A lone aspartate sits among the lysines on a helical face of the CRISPR-associated endoribonuclease Cas2 from Bacillota. That face is the target here, and the binder is an antibody Fv. All structures and binding effects are computed rather than measured, and may be mistaken.

Target sequence: MLVLVVYDINTKFKHGEKRLLKIGQKCHSYGRRVQNSTYECIVDQSEYLKLKKAILDIIEMEVDSVRFYNLGKNYRTKIEVYGLDNGIDVDDNLIF

Starting Fv: VH: QITLKESGPTLVKPTQTLTLTCTVSGFSLTRYVVHWIRQPPGKALEWLGVIFPDGSGLYNAAFMSRLTITKDNSKNQVVLTMNNMDPVDTATYYCARQINDATYLAYWGQGTLVTVSS VL: DIQMTQSPSSLSASVGDRVTITCKASQDIIDDLAWYQQKPGKAPKLLIYDASSRHTGVPDRFSGSGYGTDFTFTISSLQPEDIATYFCQQDDDAMWTFGQGTKLEIK

Predicted starting complex, target first:
């Protein structure tokens, strides 16, 4: 199934830049970055729960937010892409 | 004040099913995860699993065939169920919650010793 | 799973001594390591997180260091109330694992 992970990390709060880096690294293990702070992850149920725990183990619940959108197995009909291919990143080393 | 308290039987016979209840106060089970950890006498702590706000659970692979974690949000209860108990499962069982930082367990129950013997 | 190996497994020292305990991870965990104190009959208490950061209210005599696979926990001057078992935990992987512990006794 495809799970869209969208996160917004408060980088001005305690270790926010480190949290942003760590979340990108965990998401990259399961998928690819398609926008800033947005990953498309191809996972089964077990992998999804591991990814969810890994992200929840990183975030500051009071100041950060994360959303998980489960698009299921037939996800291709639910996604439209316009403009540049989202595989063209300005700096992949900053995304993590 | 955030508290967690384990309750249940202290003696279980081999092959029986263990059921432990963690009663929580000071936070909502719809917002925070709760972990179960055990410690065999004189041995390392073992992470058993976690229950998410949505009711799904992630379990340690070594226990997943016989371990279930459930909850009742309205009763503030998290329930550990472990089938087919064996004397090697003798341990102190804890429920615990992470602080708002996700990386460490700051809120622990007092623990309950469960002895598995014939 | 990431295995955590502590050394030594037990230790006897005098009040005022400097005590050092080590923890080794089976793979690179960066700085994702915590140290806990557990007194007999009680739940564990967090002392150090992120390898070197003291948790609130933890005395200055407790410290940690390390990066990657090799980590060290130090008590600079042992106090009578420091009798406990000390253990590490990695949280780099979703499957948390703990060191086997070091039992500290006072001579």
């Amino acid at each position: 199934m495809l799970v869209l992970v969208v996160y917004d990390i408060n980088t001005k709060f305690k270790h926010g830049e480190k949290r942003l880096l760590k979340i990108g690294q965990k998401c990259h293990s399961y998928g690819r970055r398609v926008q800033n702070s947005t990953y498309e992850c191809i996972v089964d149920q077990s992998e999804y729960l591991k990814l969810k725990k890994a992200i929840l183990d990183i975030i500051e619940m009071e100041v950060d937010s994360v959303r998980f959108y489960n698009l299921g197995k037939n996800y291709r009909t639910k996604i439209e892409v316009y403009g540049l291919d989202n595989g063209i990143d300005v700096d992949d080393n900053l995304i993590f | 004040q955030i508290t967690l308290k384990e309750s249940g039987p202290t003696l279980v016979k081999p092959t029986q099913t263990l059921t432990l209840t963690c009663t929580v106060s000071g936070f909502s089970l719809t917002r925070y995860v709760v972990h179960w950890i055990r410690q065999p006498p004189g041995k390392a702590l073992e992470w058993l699993g976690v229950i998410f706000p949505d009711g799904s659970g992630l379990y340690n692979a070594a226990f997943m065939s016989r371990l279930t974690i459930t909850k009742d949000n309205s009763k503030n209860q998290v329930v550990l169920t472990m089938n087919n108990m064996d004397p090697v499962d003798t341990a102190t069982y804890y429920c615990a919650r992470q602080i708002n930082d996700a990386t460490y367990l700051a809120y622990w129950g007092q623990g309950t010793l469960v002895t598995v013997s014939s | 799973d990431i295995q955590m190996t502590q050394s030594p497994s037990s230790l006897s020292a005098s009040v005022g001594d400097r005590v050092t305990i080590t923890c080794k991870a089976s793979q690179d965990i960066i700085d994702d390591l915590a140290w806990y104190q557990q007194k007999p009959g009680k739940a564990p208490k967090l002392l150090i997180y992120d390898a070197s950061s003291r948790h609130t209210g933890v005395p200055d005599r407790f410290s940690g260091s390390g990066y990657g696979t090799d980590f060290t926990f130090t008590i600079s001057s042992l106090q009578p109330e420091d009798i406990a078992t000390y253990f590490c935990q990695q949280d780099d992987d979703a499957m948390w694992t703990f060191g086997q512990g070091t039992k500290l006794e006072i001579k």

Binder residues are marked HC (heavy chain) or LC (light chain), and unmarked residues belong to Cas2. Numbering is sequential along each chain. The baseline is the best design so far.

At the start, HC Trp47, HC Val50, HC Phe52, HC Leu58 and LC Trp96 gather around Lys53. HC Gln98 hydrogen-bonds to that aspartate, Asp57, while binder aspartates pair with Lys14, Lys18, Lys22 and Lys52.

In the HC T103I mutant, the predicted hold on Cas2 is weaker. The threonine, in CDR-H3, only grazes Asp57. Isoleucine may be too bulky here, but the mutant yields no reliable pose to check.

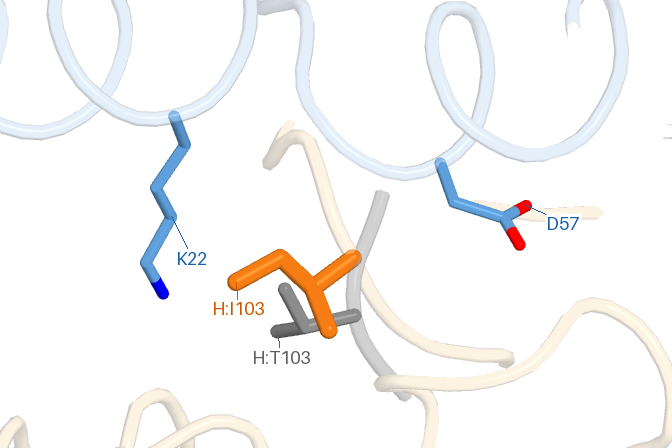
HC T103I, with the old side chain in gray, the new one in orange, and target Lys22 and Asp57 in blue. Each close-up shows one of several predicted models, with close polar atoms joined by dashes; some don't hold up in repeat predictions, and the text doesn't count them.

The computed affinity with LC W96Y trails that of the baseline. The CDR-L3 tryptophan lies against Lys53 and Asp57. The tyrosine complex cannot be placed with confidence, so a loss of packing from the smaller ring is only an inference.

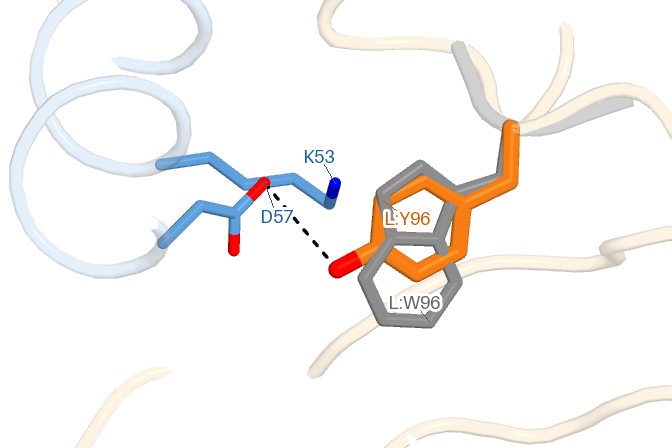
LC W96Y beside target Lys53 and Asp57.

With HC G57I, the binder likely ranks alongside the baseline. Either residue merely brushes Leu49 from CDR-H2, and a new hydrogen bond from HC Ser56 to Lys52 brings no evident benefit. The glycine stays.

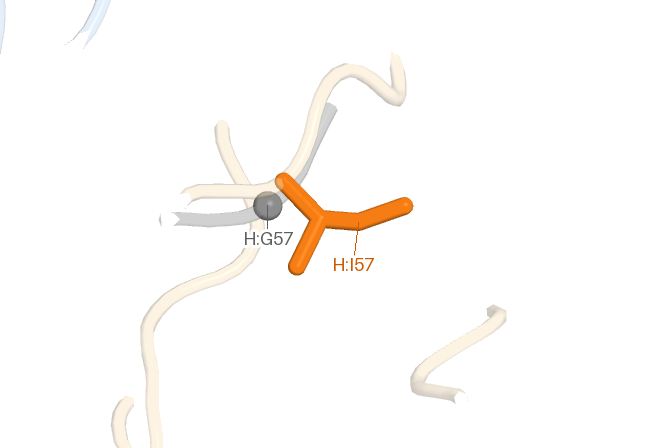
HC G57I, with no target residue near enough to draw.

When HC Q98V/LC D91G goes into the binder, predicted affinity rises sharply. In CDR-H3, valine packs against Asp57 where glutamine made a hydrogen bond, and HC His35 takes up hydrogen bonding to that residue. LC Asp91 had no steady partner, whereas the glycine backbone bonds to Lys26.

HC Val33 and HC Asn100 also reach Leu56, although HC Asp101 loses its salt bridge to Lys14 and LC Ala94 its packing against Lys53. Smaller side chains may let the loops settle closer, but neither swap can be credited alone. Both enter the baseline.

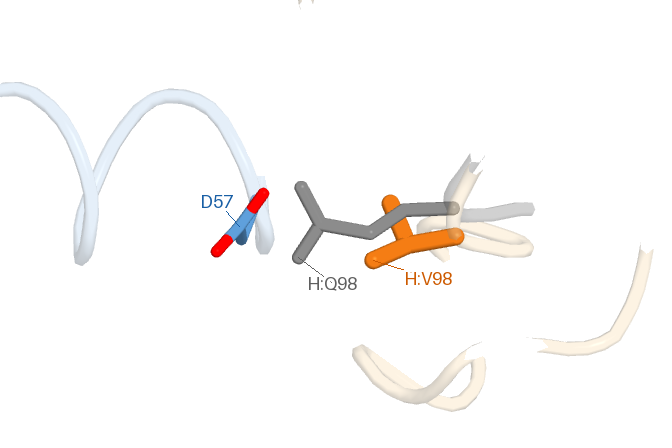
HC Q98V at target Asp57, with the old binder laid onto the new pose.

After HC F52V/D101Q, modelled binding deteriorates. In CDR-H2, valine keeps the phenylalanine's contacts with Leu49 and Lys53 but misses Lys52. Glutamine rests on His15 as the aspartate did. Despite new contacts elsewhere, HC Trp47 leaves Lys53, and HC Asn100 loses its bonds to the Leu56 and Asp57 backbone. The missing ring may loosen the fit, though either swap could be responsible.

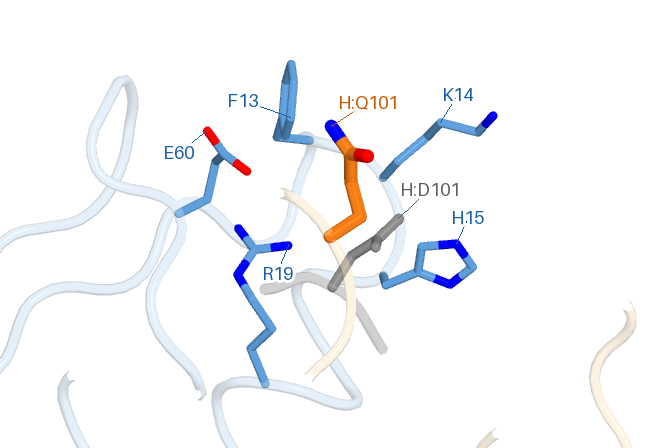
HC D101Q among target Phe13, Lys14, His15, Arg19 and Glu60.

Incorporating HC V33Y/LC A94Q is expected to reduce affinity greatly. In the baseline, HC Val33 touches Leu56, while LC Ala94 touches Lys50 and bonds through its backbone to Lys53. Both replacements are larger, so crowding is plausible, but there is no trustworthy pose to show it.

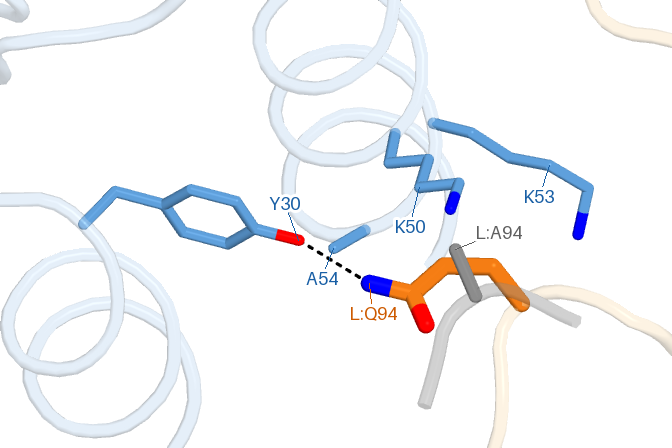
LC A94Q near target Tyr30, Lys50, Lys53 and Ala54.

In the HC I99D mutant, the predicted hold is stronger. The isoleucine had no stable contact, and the aspartate lands near Glu60, a like charge. HC Asp101 gains a hydrogen bond to the His15 backbone, while LC Asp32 loses its salt bridge to Lys22. These mixed changes do not clearly explain the gain. The swap joins the baseline.

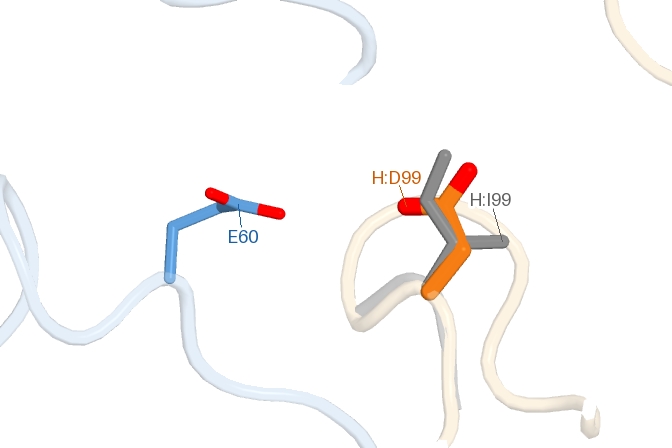
HC I99D next to target Glu60.

The computed affinity with HC P53M/T103S falls short of the baseline's. Methionine loses the proline's faint touch on Leu56. HC Thr103 in this baseline bonds to Lys22 and packs against Lys22, Asp57 and Ile58. Serine keeps the Asp57 packing and bonds instead to the backbone of Asp57 and Ile59. Among other shifts, HC Val33 leaves Leu56 and HC His35 leaves Asp57. Those losses may matter, but cannot be pinned on one swap.

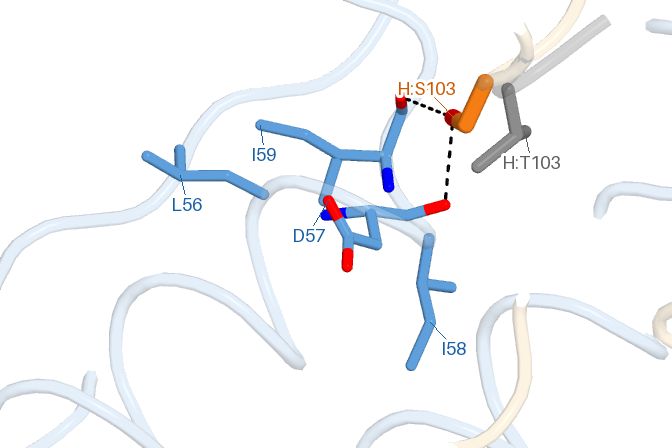
HC T103S by target Leu56, Asp57, Ile58 and Ile59, with the old binder laid onto the new pose.

With HC T103G, the binder likely ranks above the baseline. Glycine gives up the threonine's contacts with Lys22 and only skims Asp57 and Ile58. Lys22 now forms salt bridges with both LC Asp32 and LC Asp31, the latter leaving Lys18. Removing the side chain seems to open the lysine to the acidic CDR-L1, outweighing a lost bond from HC Asn100 to the Asp57 backbone. This mutant becomes the baseline.

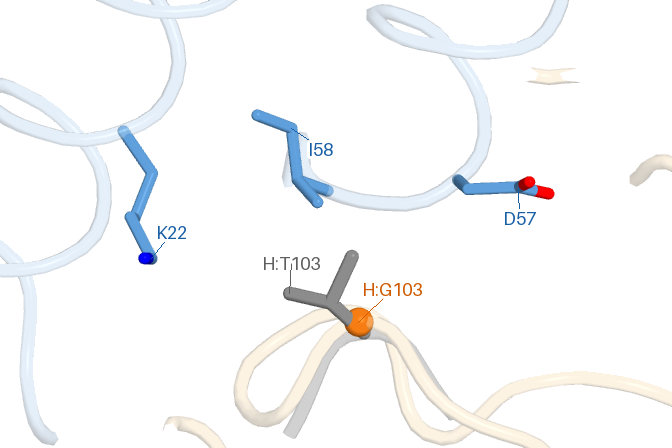
HC T103G with target Lys22, Asp57 and Ile58.

When HC G103N/LC D32E goes in, predicted affinity falls steeply. Asparagine presses on Asp57 and Ile58, which glycine hardly reached. Glutamate keeps the aspartate's bridges to Lys22 and Lys26 and adds packing against Lys22, which LC Asp50 loses. Since charge is conserved, extra bulk at one or both positions is the likelier cause.

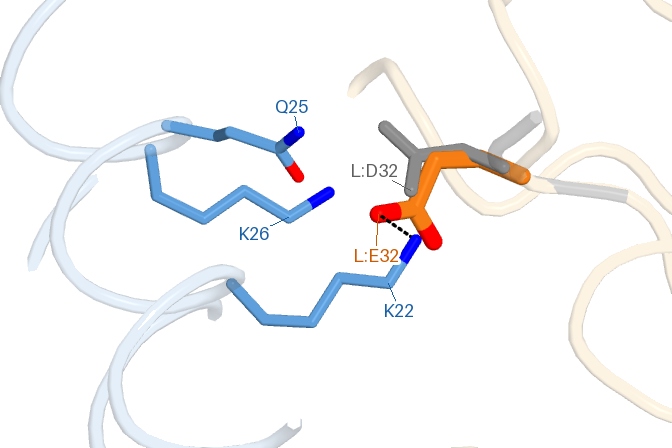
LC D32E facing target Lys22, Gln25 and Lys26.

After HC D101N, modelled binding worsens. The baseline aspartate forms a salt bridge with Arg19 and hydrogen-bonds to both the side chain and backbone of His15. Asparagine stays against Lys14 and bonds to Arg19 and Glu60, but loses the bridge and His15. The negative charge appears useful in this basic patch, even with Glu60 close by.

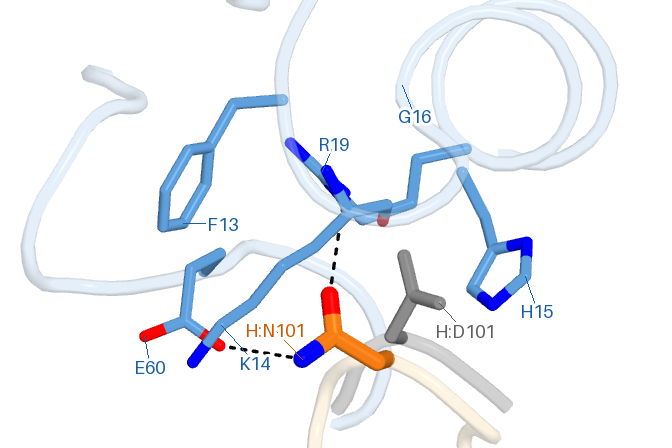
HC D101N amid target Lys14, His15, Arg19 and Glu60.

Incorporating HC Y32M/D101N is expected to cut affinity severely. Of the aspartate's contacts, asparagine now retains only Lys14. In CDR-H1, methionine scarcely reaches Met61, where the tyrosine packed. Because HC D101N alone costs less, losing the aromatic ring probably adds to the damage.

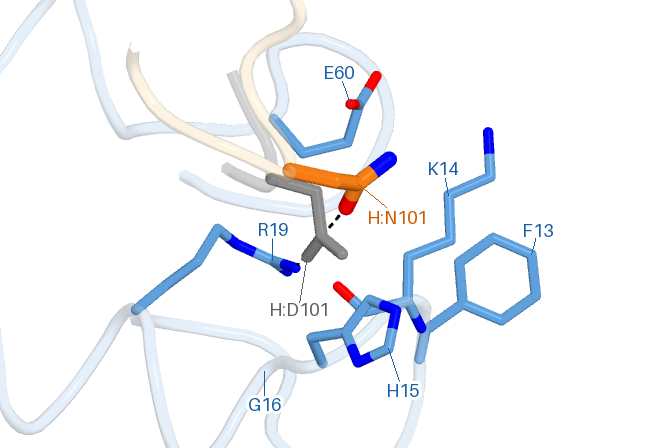
HC D101N in the double mutant, with target Lys14, His15, Arg19 and Glu60.

In the HC N100E/LC D31V mutant, the predicted hold is much weaker. HC Asn100 bonds to the backbone of Leu56 and Ile59. Glutamate lies along Asp57 to Glu60 without those bonds and brings its charge close to Glu60. Valine loses the aspartate's bridge to Lys22, and LC Asp32 loses its own as well. Either disruption could contribute.

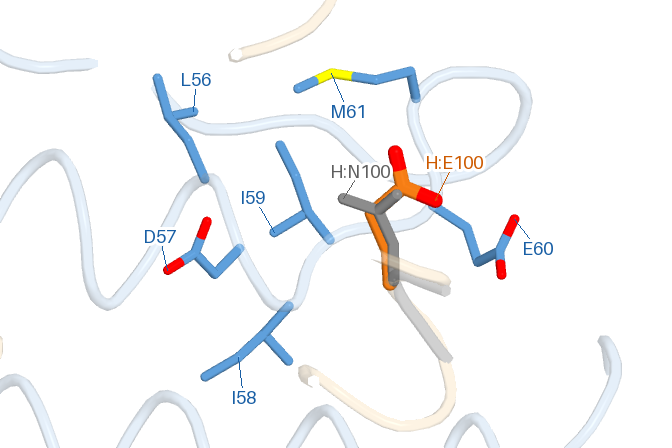
HC N100E along target Leu56 to Met61.

The computed affinity with HC N100F lags far behind that of the baseline. The ring contacts Asp57, Ile59 and Glu60 but cannot replace the amide's hydrogen bonds, and neighbouring HC Asp101 loses its bonds to His15. Like the glutamate mutant, this suggests that packing is no substitute for bonding to the target backbone here.

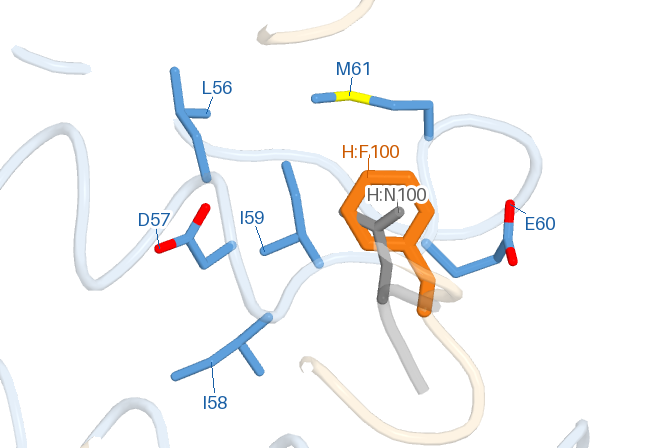
HC N100F along target Leu56 to Met61.

With HC D54E/G103L, the binder likely ranks far below the baseline. In CDR-H2, glutamate preserves the aspartate's bridge to Lys52 and adds packing. Leucine fills the room left by glycine, lying against Lys22 and Ile58, while HC Asp101 trades its His15 bonds for a bridge to Lys14. Bulk displacing CDR-H3 would fit the other enlargements at HC position 103, though the two swaps are not separated.

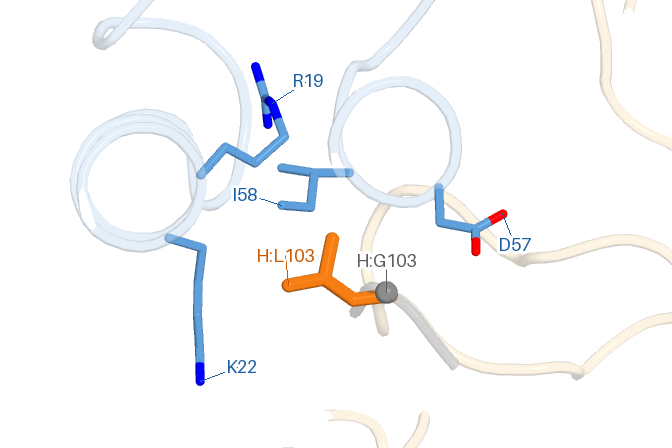
HC G103L near target Arg19, Lys22, Asp57 and Ile58.

The best design overall carries HC Q98V/I99D/T103G and LC D91G. It is predicted to bind far better than the start, and its interface is modelled with confidence.

Final Fv: VH: QITLKESGPTLVKPTQTLTLTCTVSGFSLTRYVVHWIRQPPGKALEWLGVIFPDGSGLYNAAFMSRLTITKDNSKNQVVLTMNNMDPVDTATYYCARVDNDAGYLAYWGQGTLVTVSS VL: DIQMTQSPSSLSASVGDRVTITCKASQDIIDDLAWYQQKPGKAPKLLIYDASSRHTGVPDRFSGSGYGTDFTFTISSLQPEDIATYFCQQGDDAMWTFGQGTKLEIK

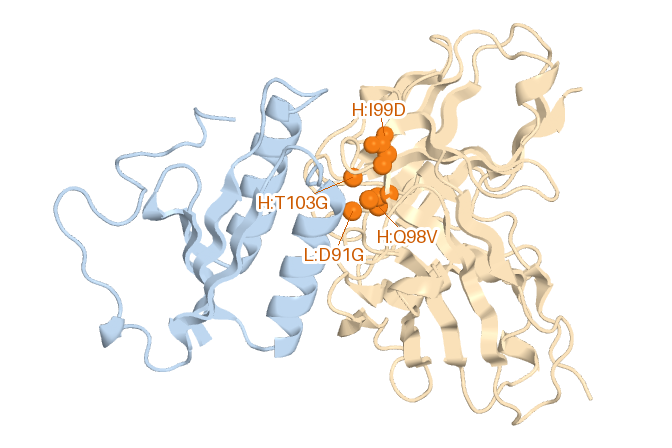
The final complex, with Cas2 in pale blue, the binder in pale orange, and side chains that differ from the start as orange spheres.

Against this face of Cas2, the predictions favor aromatic and aliphatic side chains around Lys53, including HC Phe52 and LC Trp96, with HC Val98 and HC His35 meeting Asp57 and HC Tyr32 covering Met61. They favor aspartates opposite the basic residues: LC Asp31, LC Asp32 and LC Asp50 around Lys22, and HC Asp101 at His15 and Arg19. HC position 100 is best served by a short amide that bonds to the target backbone, and HC position 99 prefers aspartate to isoleucine for unclear reasons.

They also favor leaving room, with glycine at HC position 103 and, tested only together with HC Val98, at LC position 91. The changes they disfavor are adding bulk at HC position 103, enlarging HC Val33 and LC Ala94 together, shrinking the contacting aromatics, neutralizing HC Asp101, and trading the hydrogen bonds of HC Asn100 for packing.